Designing a nanobody against a Lactobacillus YozE SAM-like domain-containing protein

This site on the YozE SAM-like protein mixes acidic side chains with an arginine and several hydrophobic residues. A binder must cover the oily surface while compensating charged groups for the water they lose.

Target sequence: MSFYEWVNTLEPLNTPEGDLVEDIQRDSNFPVEIDSWVALSTYLPDDDLIQEPAKNLFDAYLEQTQHHTE

Starting nanobody: DVQLVESGGGLVQPGGSLRLSCAASGFTDDKYYMGWFRQAPGKEREFIGAIRWDGSRVYYEVSEKGRFTISRDNSKNTLYLQMNSLRPEDTAVYYCAAIKFRYRRSYPDYWGQGTLVTVSS

Predicted starting complex, target first:
């Protein structure tokens, strides 16, 4: 399951991470091939208001979709 | 056509208050963050804050929180910026903007023409 597909399964919560989820769900031009934190971080603005919730979201993706080896 | 028209700018003394308004029209999609930016002479345009289309959350640039309040009239597509405790460094042209995605706020989809705020003795 790709990051984009996984994000589209989520319910946007009333949090900064949830707002990012909703923005991605609404963005028909979001890069569907993003599969690493480096790729996501590079696509998004270099701004802590965006980068911090994006990191939290991507870490949750990796944990939930078994991209970690643990 | 989408239009954003700011009003309420003017001359104010230090310590004073102003409320700016932004009239929005022509939107076919109601899912835009509505935001305020400003540009002081010789400086780059800077983000002040933005409100979600349903009013549920306001994002403020850290340096401006506490003195500025963003609000919206849901029934009239009007955005407000309440500015309190104004200082000479707040002198700038203030812009209303429509932002489809929070991660693209450096390039808002639509801009207003700007309204000048001058804070001087």
């Amino acid at each position: 399951m790709s990051f984009y597909e996984w994000v589209n399964t989520l319910e946007p919560l009333n949090t900064p991470e949830g707002d990012l989820v909703e923005d991605i769900q609404r963005d028909s031009n979001f890069p569907v091939e993003i599969d690493s934190w480096v790729a996501l971080s590079t696509y998004l603005p270099d701004d802590d208001l965006i980068q911090e919730p994006a990191k939290n979201l991507f870490d949750a993706y990796l944990e939930q979709t078994q991209h970690h080896t643990e | 056509d989408v239009q954003l028209v700011e009003s309420g700018g003017g001359l104010v003394q230090p310590g004073g208050s102003l409320r700016l308004s932004c009239a929005a029209s022509g939107f076919t999609d109601d899912k835009y963050y509505m935001g305020w930016f400003r540009q002081a002479p010789g400086k780059e345009r800077e983000f002040i804050g933005a409100i979600r289309w349903d009013g549920s959350r306001v994002y403020y640039e850290v340096s401006e929180k506490g003195r500025f309040t963003i609000s919206r009239d849901n029934s009239k597509n009007t955005l407000y910026l309440q500015m309190n405790s104004l200082r000479p460094e707040d002198t700038a042209v203030y812009y209303c903007a429509a932002i489809k995605f929070r991660y693209r706020r450096s390039y808002p989809d639509y801009w207003g023409q700007g309204t000048l705020v001058t804070v001087s003795s």

All structures and outcomes here are computed, so they are plausible forecasts that no measurement has checked. Numbering is sequential along each chain, with no antibody scheme, and residues are the binder's unless labelled as the target's.

1. R52 forms salt bridges with target D19 and E22, and Y59 hydrogen-bonds to that same aspartate. With R to L at position 52 and Y to V at position 59, would the binder hold on more firmly? Prediction: No, less firmly. No reliable pose emerges, probably because aliphatic side chains cannot satisfy these acids.

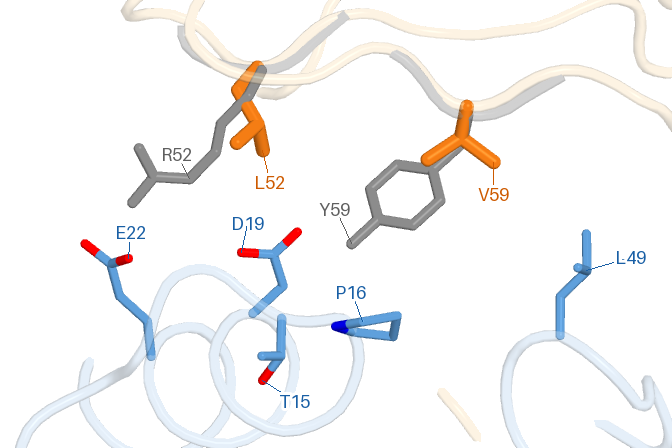
R to L at position 52 and Y to V at position 59, overlaid on the earlier pose near target D19 and E22, with old side chains gray, new ones orange and target residues blue. The close-ups each come from a single predicted structure, whose polar contacts are dashed; a bond that most other predictions lack is treated as absent in the text.

2. G55 has no steady contact, while R104 pairs with target D27 and hydrogen-bonds to target Y43. How do G to T at position 55 and R to H at position 104 affect recognition? Prediction: Recognition improves, and both replacements carry forward. T55 makes no lasting contact and H104 only grazes target Y43, so the contacts do not explain the gain.

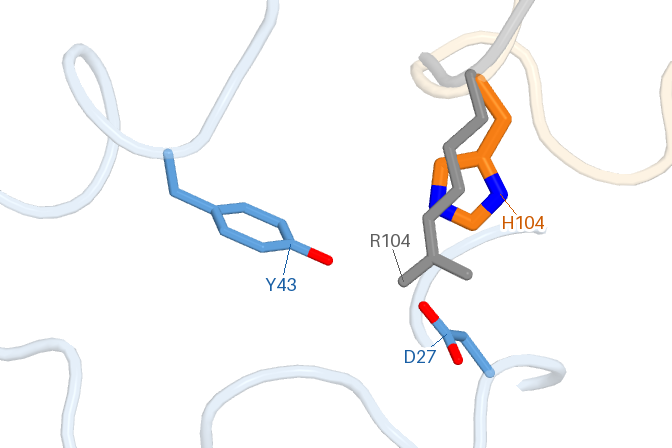
R to H at position 104, beside target D27 and Y43.

3. R57 touches target N14, T15 and P16 and pairs with target D19. Y103 nestles among target L20, F30, L44 and P45, hydrogen-bonding to target D23 and D27. Does a variant with R to Q at position 57 and Y to F at position 103 at least match the best design so far? Prediction: No, it falls far short. Its placement is uncertain, perhaps through losing the arginine's charge, the tyrosine's hydroxyl or both.

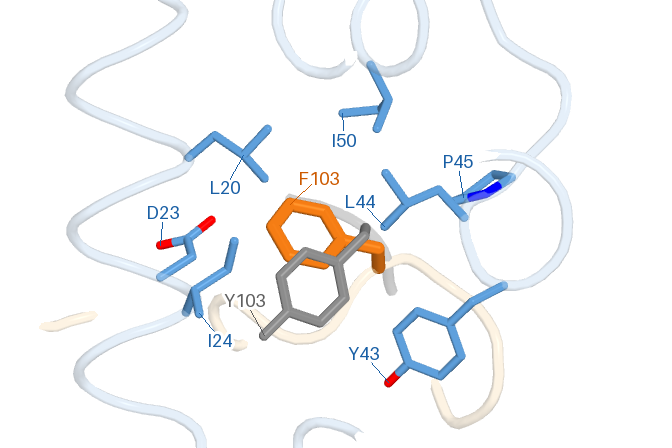
Y to F at position 103, overlaid on the earlier pose near target L20, D23 and L44.

4. K31 pairs with target E22 and touches target R26, while F101 lies against target D23, R26 and D27. What do K to H at position 31 and F to E at position 101 do to affinity? Prediction: They lower it sharply. No dependable pose is found. Glutamate beside two target aspartates plausibly causes repulsion, though the histidine may also contribute.

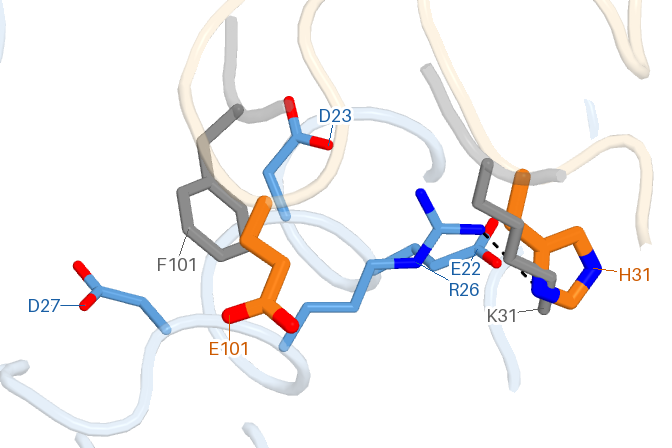
K to H at position 31 and F to E at position 101, near target E22, D23, R26 and D27.

5. Besides pairing with target E22, K31 rests on target R26 and hydrogen-bonds to it through the binder's backbone. How does K to R at position 31 compare in affinity with the best design so far? Prediction: It falls short. R31 keeps the salt bridge but brings its charge near target R26, suggesting repulsion. R102 and Y103 also lose hydrogen bonds to the target's backbone.

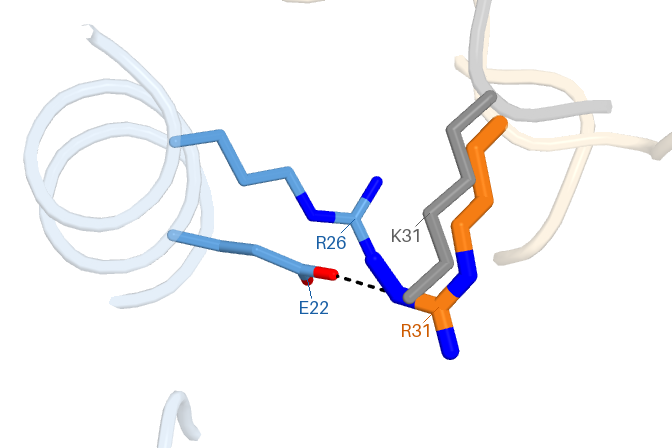
K to R at position 31, beside target E22 and R26.

6. Y33 brushes target D19, D23 and R26, and R52 bridges target D19 and E22. With Y to R at position 33 and R to L at position 52, would the grip be firmer? Prediction: No, far weaker. The binder has no clear placement, suggesting that a nearby arginine cannot simply stand in for R52.

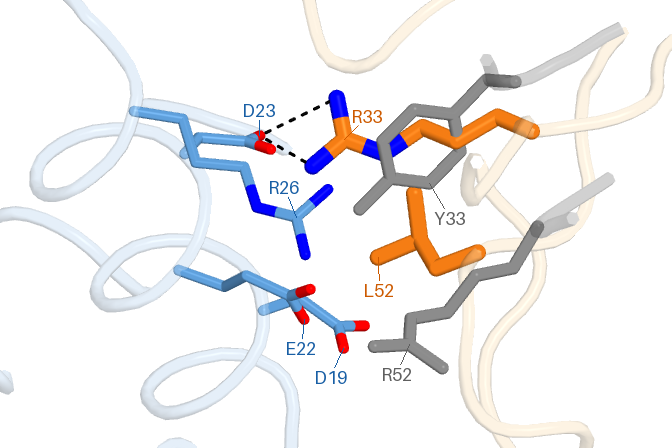
Y to R at position 33 and R to L at position 52, near target D19, E22, D23 and R26.

7. R102 hydrogen-bonds to target P16, D23 and L49 and touches target I50, while R105 pairs with target D47. How do R to L at position 102 and R to P at position 105 affect recognition? Prediction: It looks essentially the same, and neither is kept. L102 retains the backbone bond to target D23 and meets target L49 and I50, while P105 loses contact. Hydrophobic packing may offset the missing salt bridge.

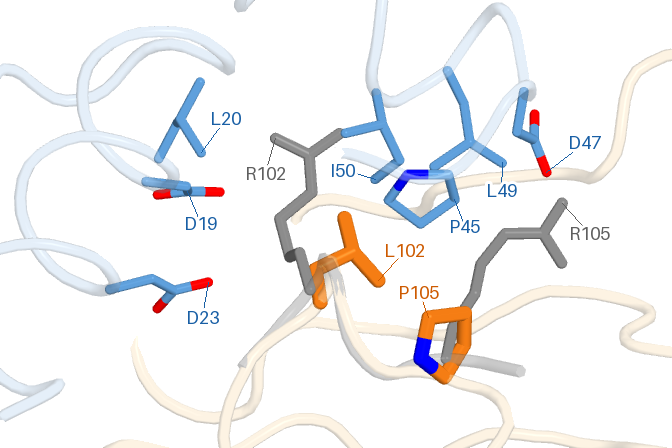
R to L at position 102 and R to P at position 105, near target D23, D47, L49 and I50.

8. The backbone of K100 hydrogen-bonds to target R26. Is K to L at position 100 at least as good as the best design so far? Prediction: No, it is far worse, with no trustworthy pose. A backbone contact does not explain this, but lysine may support the loop's shape or complement the site's negative charge.

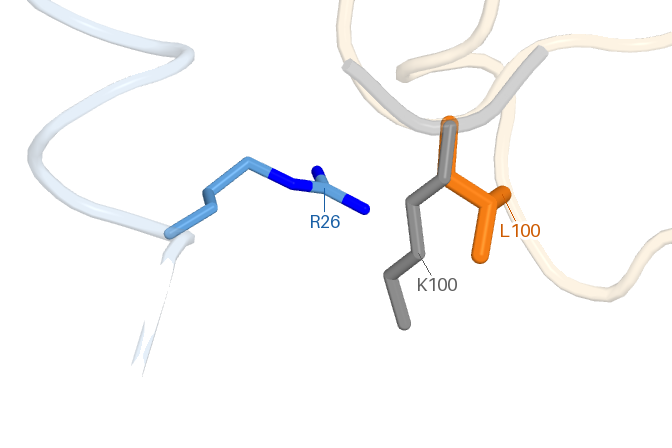
K to L at position 100, beside target R26.

9. F101 covers target D23, R26 and D27. What does F to A at position 101 do to affinity? Prediction: It lowers it greatly. No convincing complex forms, probably because a methyl group cannot fill the space the ring occupies against this helix.

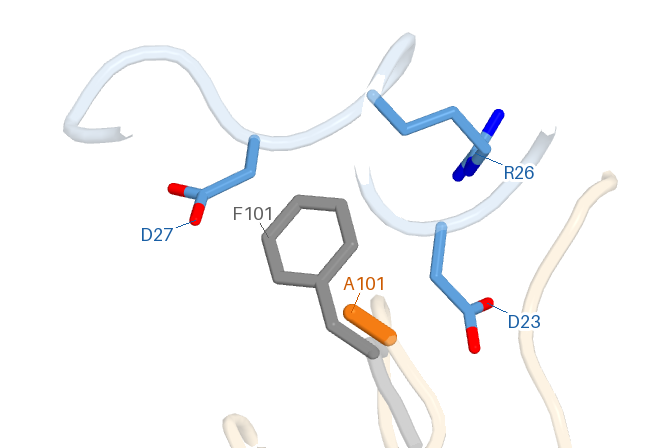
F to A at position 101, beside target D23, R26 and D27.

10. The target residues under F101, namely D23, R26 and D27, are all charged. How does F to K at position 101 compare in affinity with the best design so far? Prediction: It falls far below, and the pose is unresolved. A broad, flat face seems to suit this patch better than a flexible cation, which target R26 could repel.

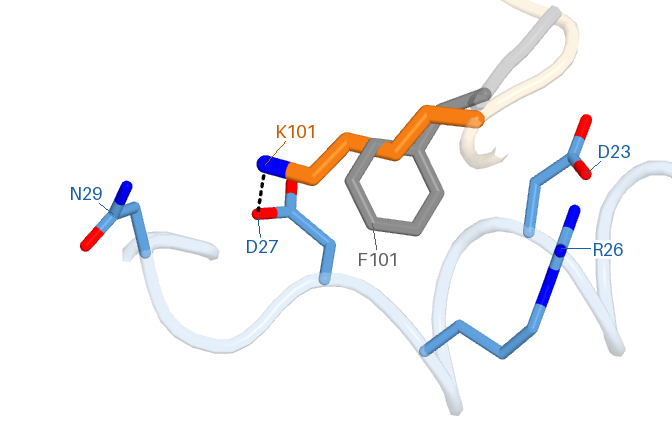
F to K at position 101, near target D23, R26, D27 and N29.

11. Y33 skims target D19, D23 and R26, and F101 presses on target D23, R26 and D27. With Y to N at position 33 and F to A at position 101, would the binder hold more firmly? Prediction: No, much less firmly, with no reliable pose. The alanine alone is similarly damaging in round 9, so the asparagine's effect is unknown.

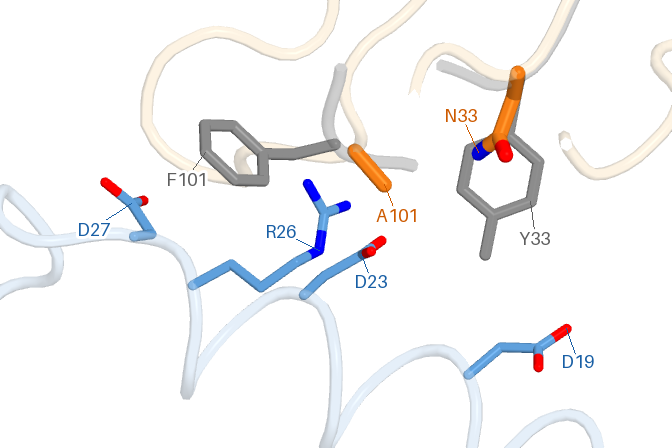
Y to N at position 33 and F to A at position 101, overlaid on the earlier pose near target D19, D23, R26 and D27.

12. R102 contacts target P16, D23, L49 and I50, and R105 forms a salt bridge with target D47. How do R to L at position 102 and R to H at position 105 affect recognition? Prediction: Recognition improves greatly, and both carry forward. L102 settles against target L49 and I50, H105 hydrogen-bonds to target D47, and Y33 bonds to target D23, although W53 loses its packing. Only position 105 differs from round 7, so histidine beats proline here, perhaps by satisfying the aspartate or leaving the backbone less constrained.

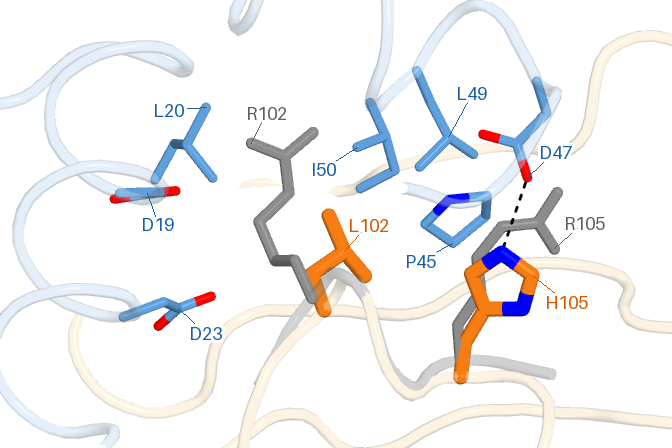
R to L at position 102 and R to H at position 105, near target D23, D47, L49 and I50.

13. Y33 now hydrogen-bonds to target D23, while Y103 fills the hydrophobic pocket and bonds to target D23 and D27. Does a variant with Y to A at position 33 and Y to F at position 103 at least equal the best design so far? Prediction: No, it misses by a wide margin. Its pose is uncertain. Both replacements remove hydroxyls that probably anchor the binder, and their shares cannot be separated.

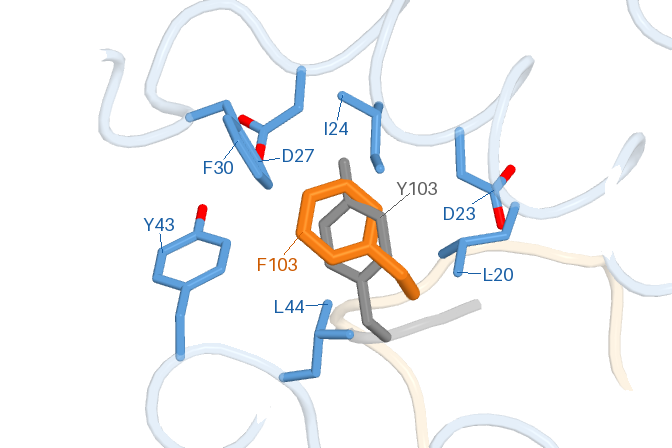
Y to F at position 103, among target L20, D23, I24, D27 and F30.

14. R57 lies along target N14, T15 and P16 and pairs with target D19, while Y59 bonds to that aspartate and touches target L49. What do R to Y at position 57 and Y to R at position 59 do to affinity? Prediction: They lower it steeply. R59 pairs with target D19, but Y57 finds no steady partner. The relocated salt bridge apparently cannot make up for releasing the target's loop.

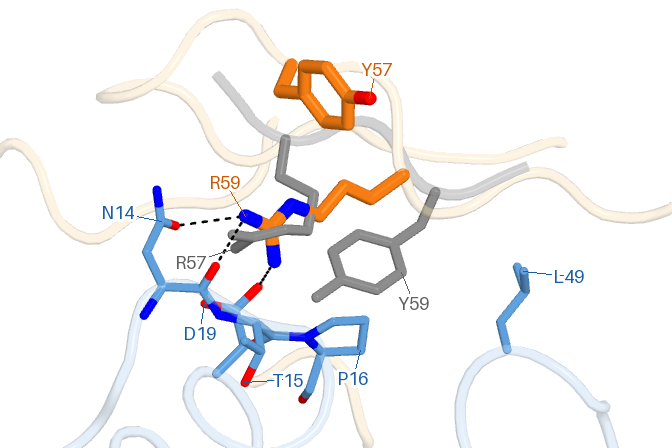
R to Y at position 57 and Y to R at position 59, near target N14, T15, P16, D19 and L49.

15. I99 has no steady contact, and H105 hydrogen-bonds to target D47. With I to A at position 99 and H to R at position 105, how does affinity compare with the best design so far? Prediction: It falls far short. A99 stays off the target and R105 gains a salt bridge to target D47 and touches target I50, but L102 leaves target L49 and Y103 leaves target I50. Either replacement may shift the binder's loop and loosen its packing.

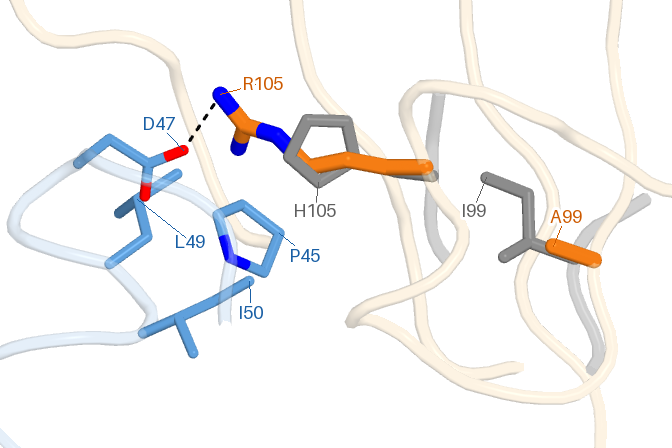
I to A at position 99 and H to R at position 105, with target P45, D47, L49 and I50.

16. F101 rests on target D23, R26 and D27, and H105 bonds to target D47. With F to N at position 101 and H to N at position 105, would the hold be firmer? Prediction: No, far looser. N101 reaches only target D23, bonding to its backbone, and N105 disengages. K100 also loses its bond to target R26, and R52 its bridge to target D19. The smaller side chains probably leave the interface poorly supported.

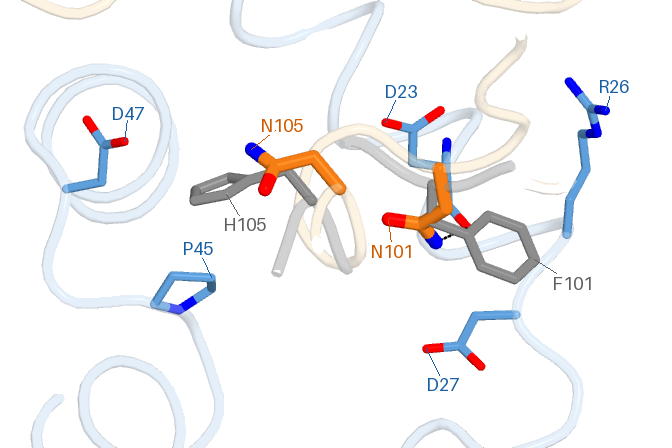
F to N at position 101 and H to N at position 105, near target D23, R26, D27 and D47.

17. The backbones of K100 and L102 bond to target R26 and D23 respectively, and the leucine touches target L49 and I50. How do K to D at position 100 and L to Y at position 102 affect recognition? Prediction: It suffers badly. The binder adopts a different pose, with Y102 against target W6, L10, A60 and Q64, and D100 grazing target A60. Reversed charge, added bulk or both may disfavor the original fit.

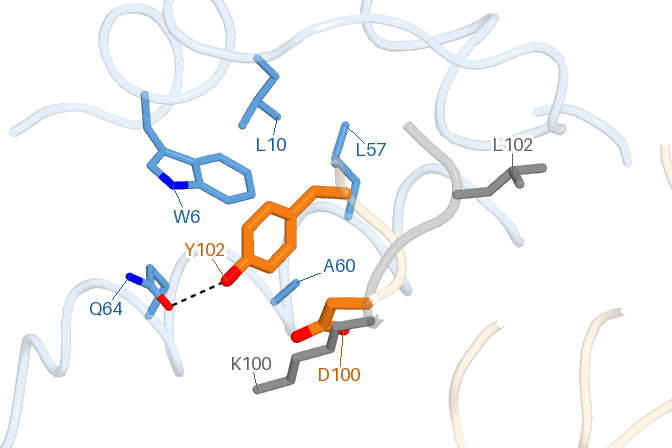
K to D at position 100 and L to Y at position 102, with the old binder overlaid on the new pose near target W6, L10, A60 and Q64.

18. H104 makes only glancing contact with target D27 and Y43. Does H to R at position 104 at least match the best design so far? Prediction: Yes, it surpasses it and is kept. R104 regains its salt bridge to target D27 and hydrogen bond to target Y43, and W53 again rests on target E22 and R26. Arginine's reach and charge probably help here, so the gain in round 2 may come from T55 or depend on the earlier loop sequence.

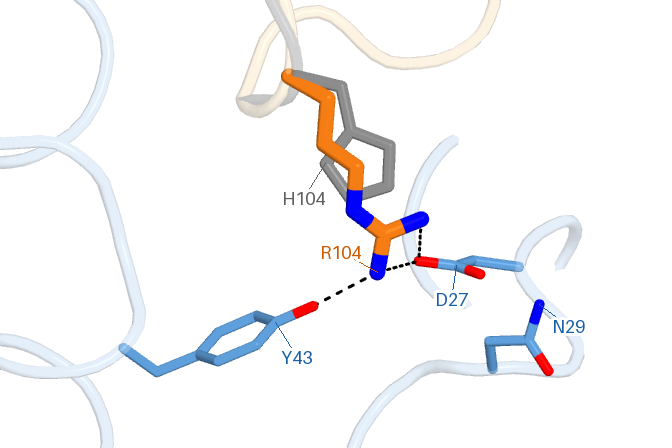
H to R at position 104, beside target D27, N29 and Y43.

The best design overall comes from round 18 and is predicted to be far better than the start, with a confidently modelled interface. It carries G to T at position 55, R to L at position 102 and R to H at position 105.

Final sequence: DVQLVESGGGLVQPGGSLRLSCAASGFTDDKYYMGWFRQAPGKEREFIGAIRWDTSRVYYEVSEKGRFTISRDNSKNTLYLQMNSLRPEDTAVYYCAAIKFLYRHSYPDYWGQGTLVTVSS

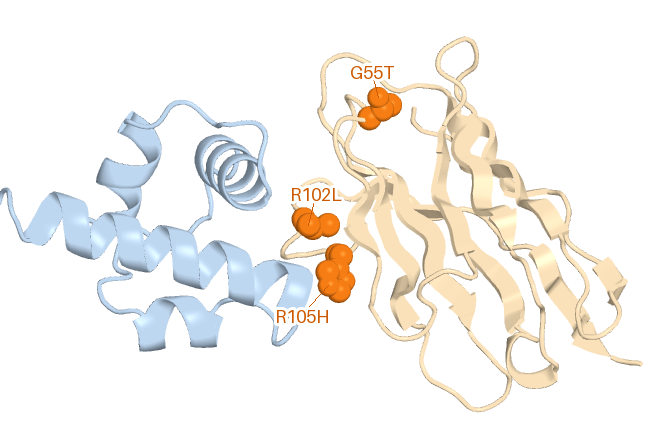
The final complex, with the target pale blue, the binder pale orange and side chains that differ from the start as orange spheres.

The predictions favor an aromatic core, with F101 lying across target D23, R26 and D27, and Y103 filling the pocket lined by target L20, I24, F30 and L44 while hydrogen-bonding at its edge. Around it they favor well-placed partners for the acids: K31 and R52 for target E22, R52, R57 and Y59 for target D19, Y33 for target D23, and R104 for target D27. They also favor hydrophobic L102 near target I50 together with hydrogen-bonding H105 at target D47, and lysine at position 100. Support for positions 33, 52, 57, 59, 102 and 103 comes only from contacts and paired replacements.

The predictions argue against small or charged side chains at position 101, leucine at position 100, arginine at position 31 beside target R26, and stripping the acids of their partners. A new salt bridge does not guarantee better predicted binding when packing is lost along with it.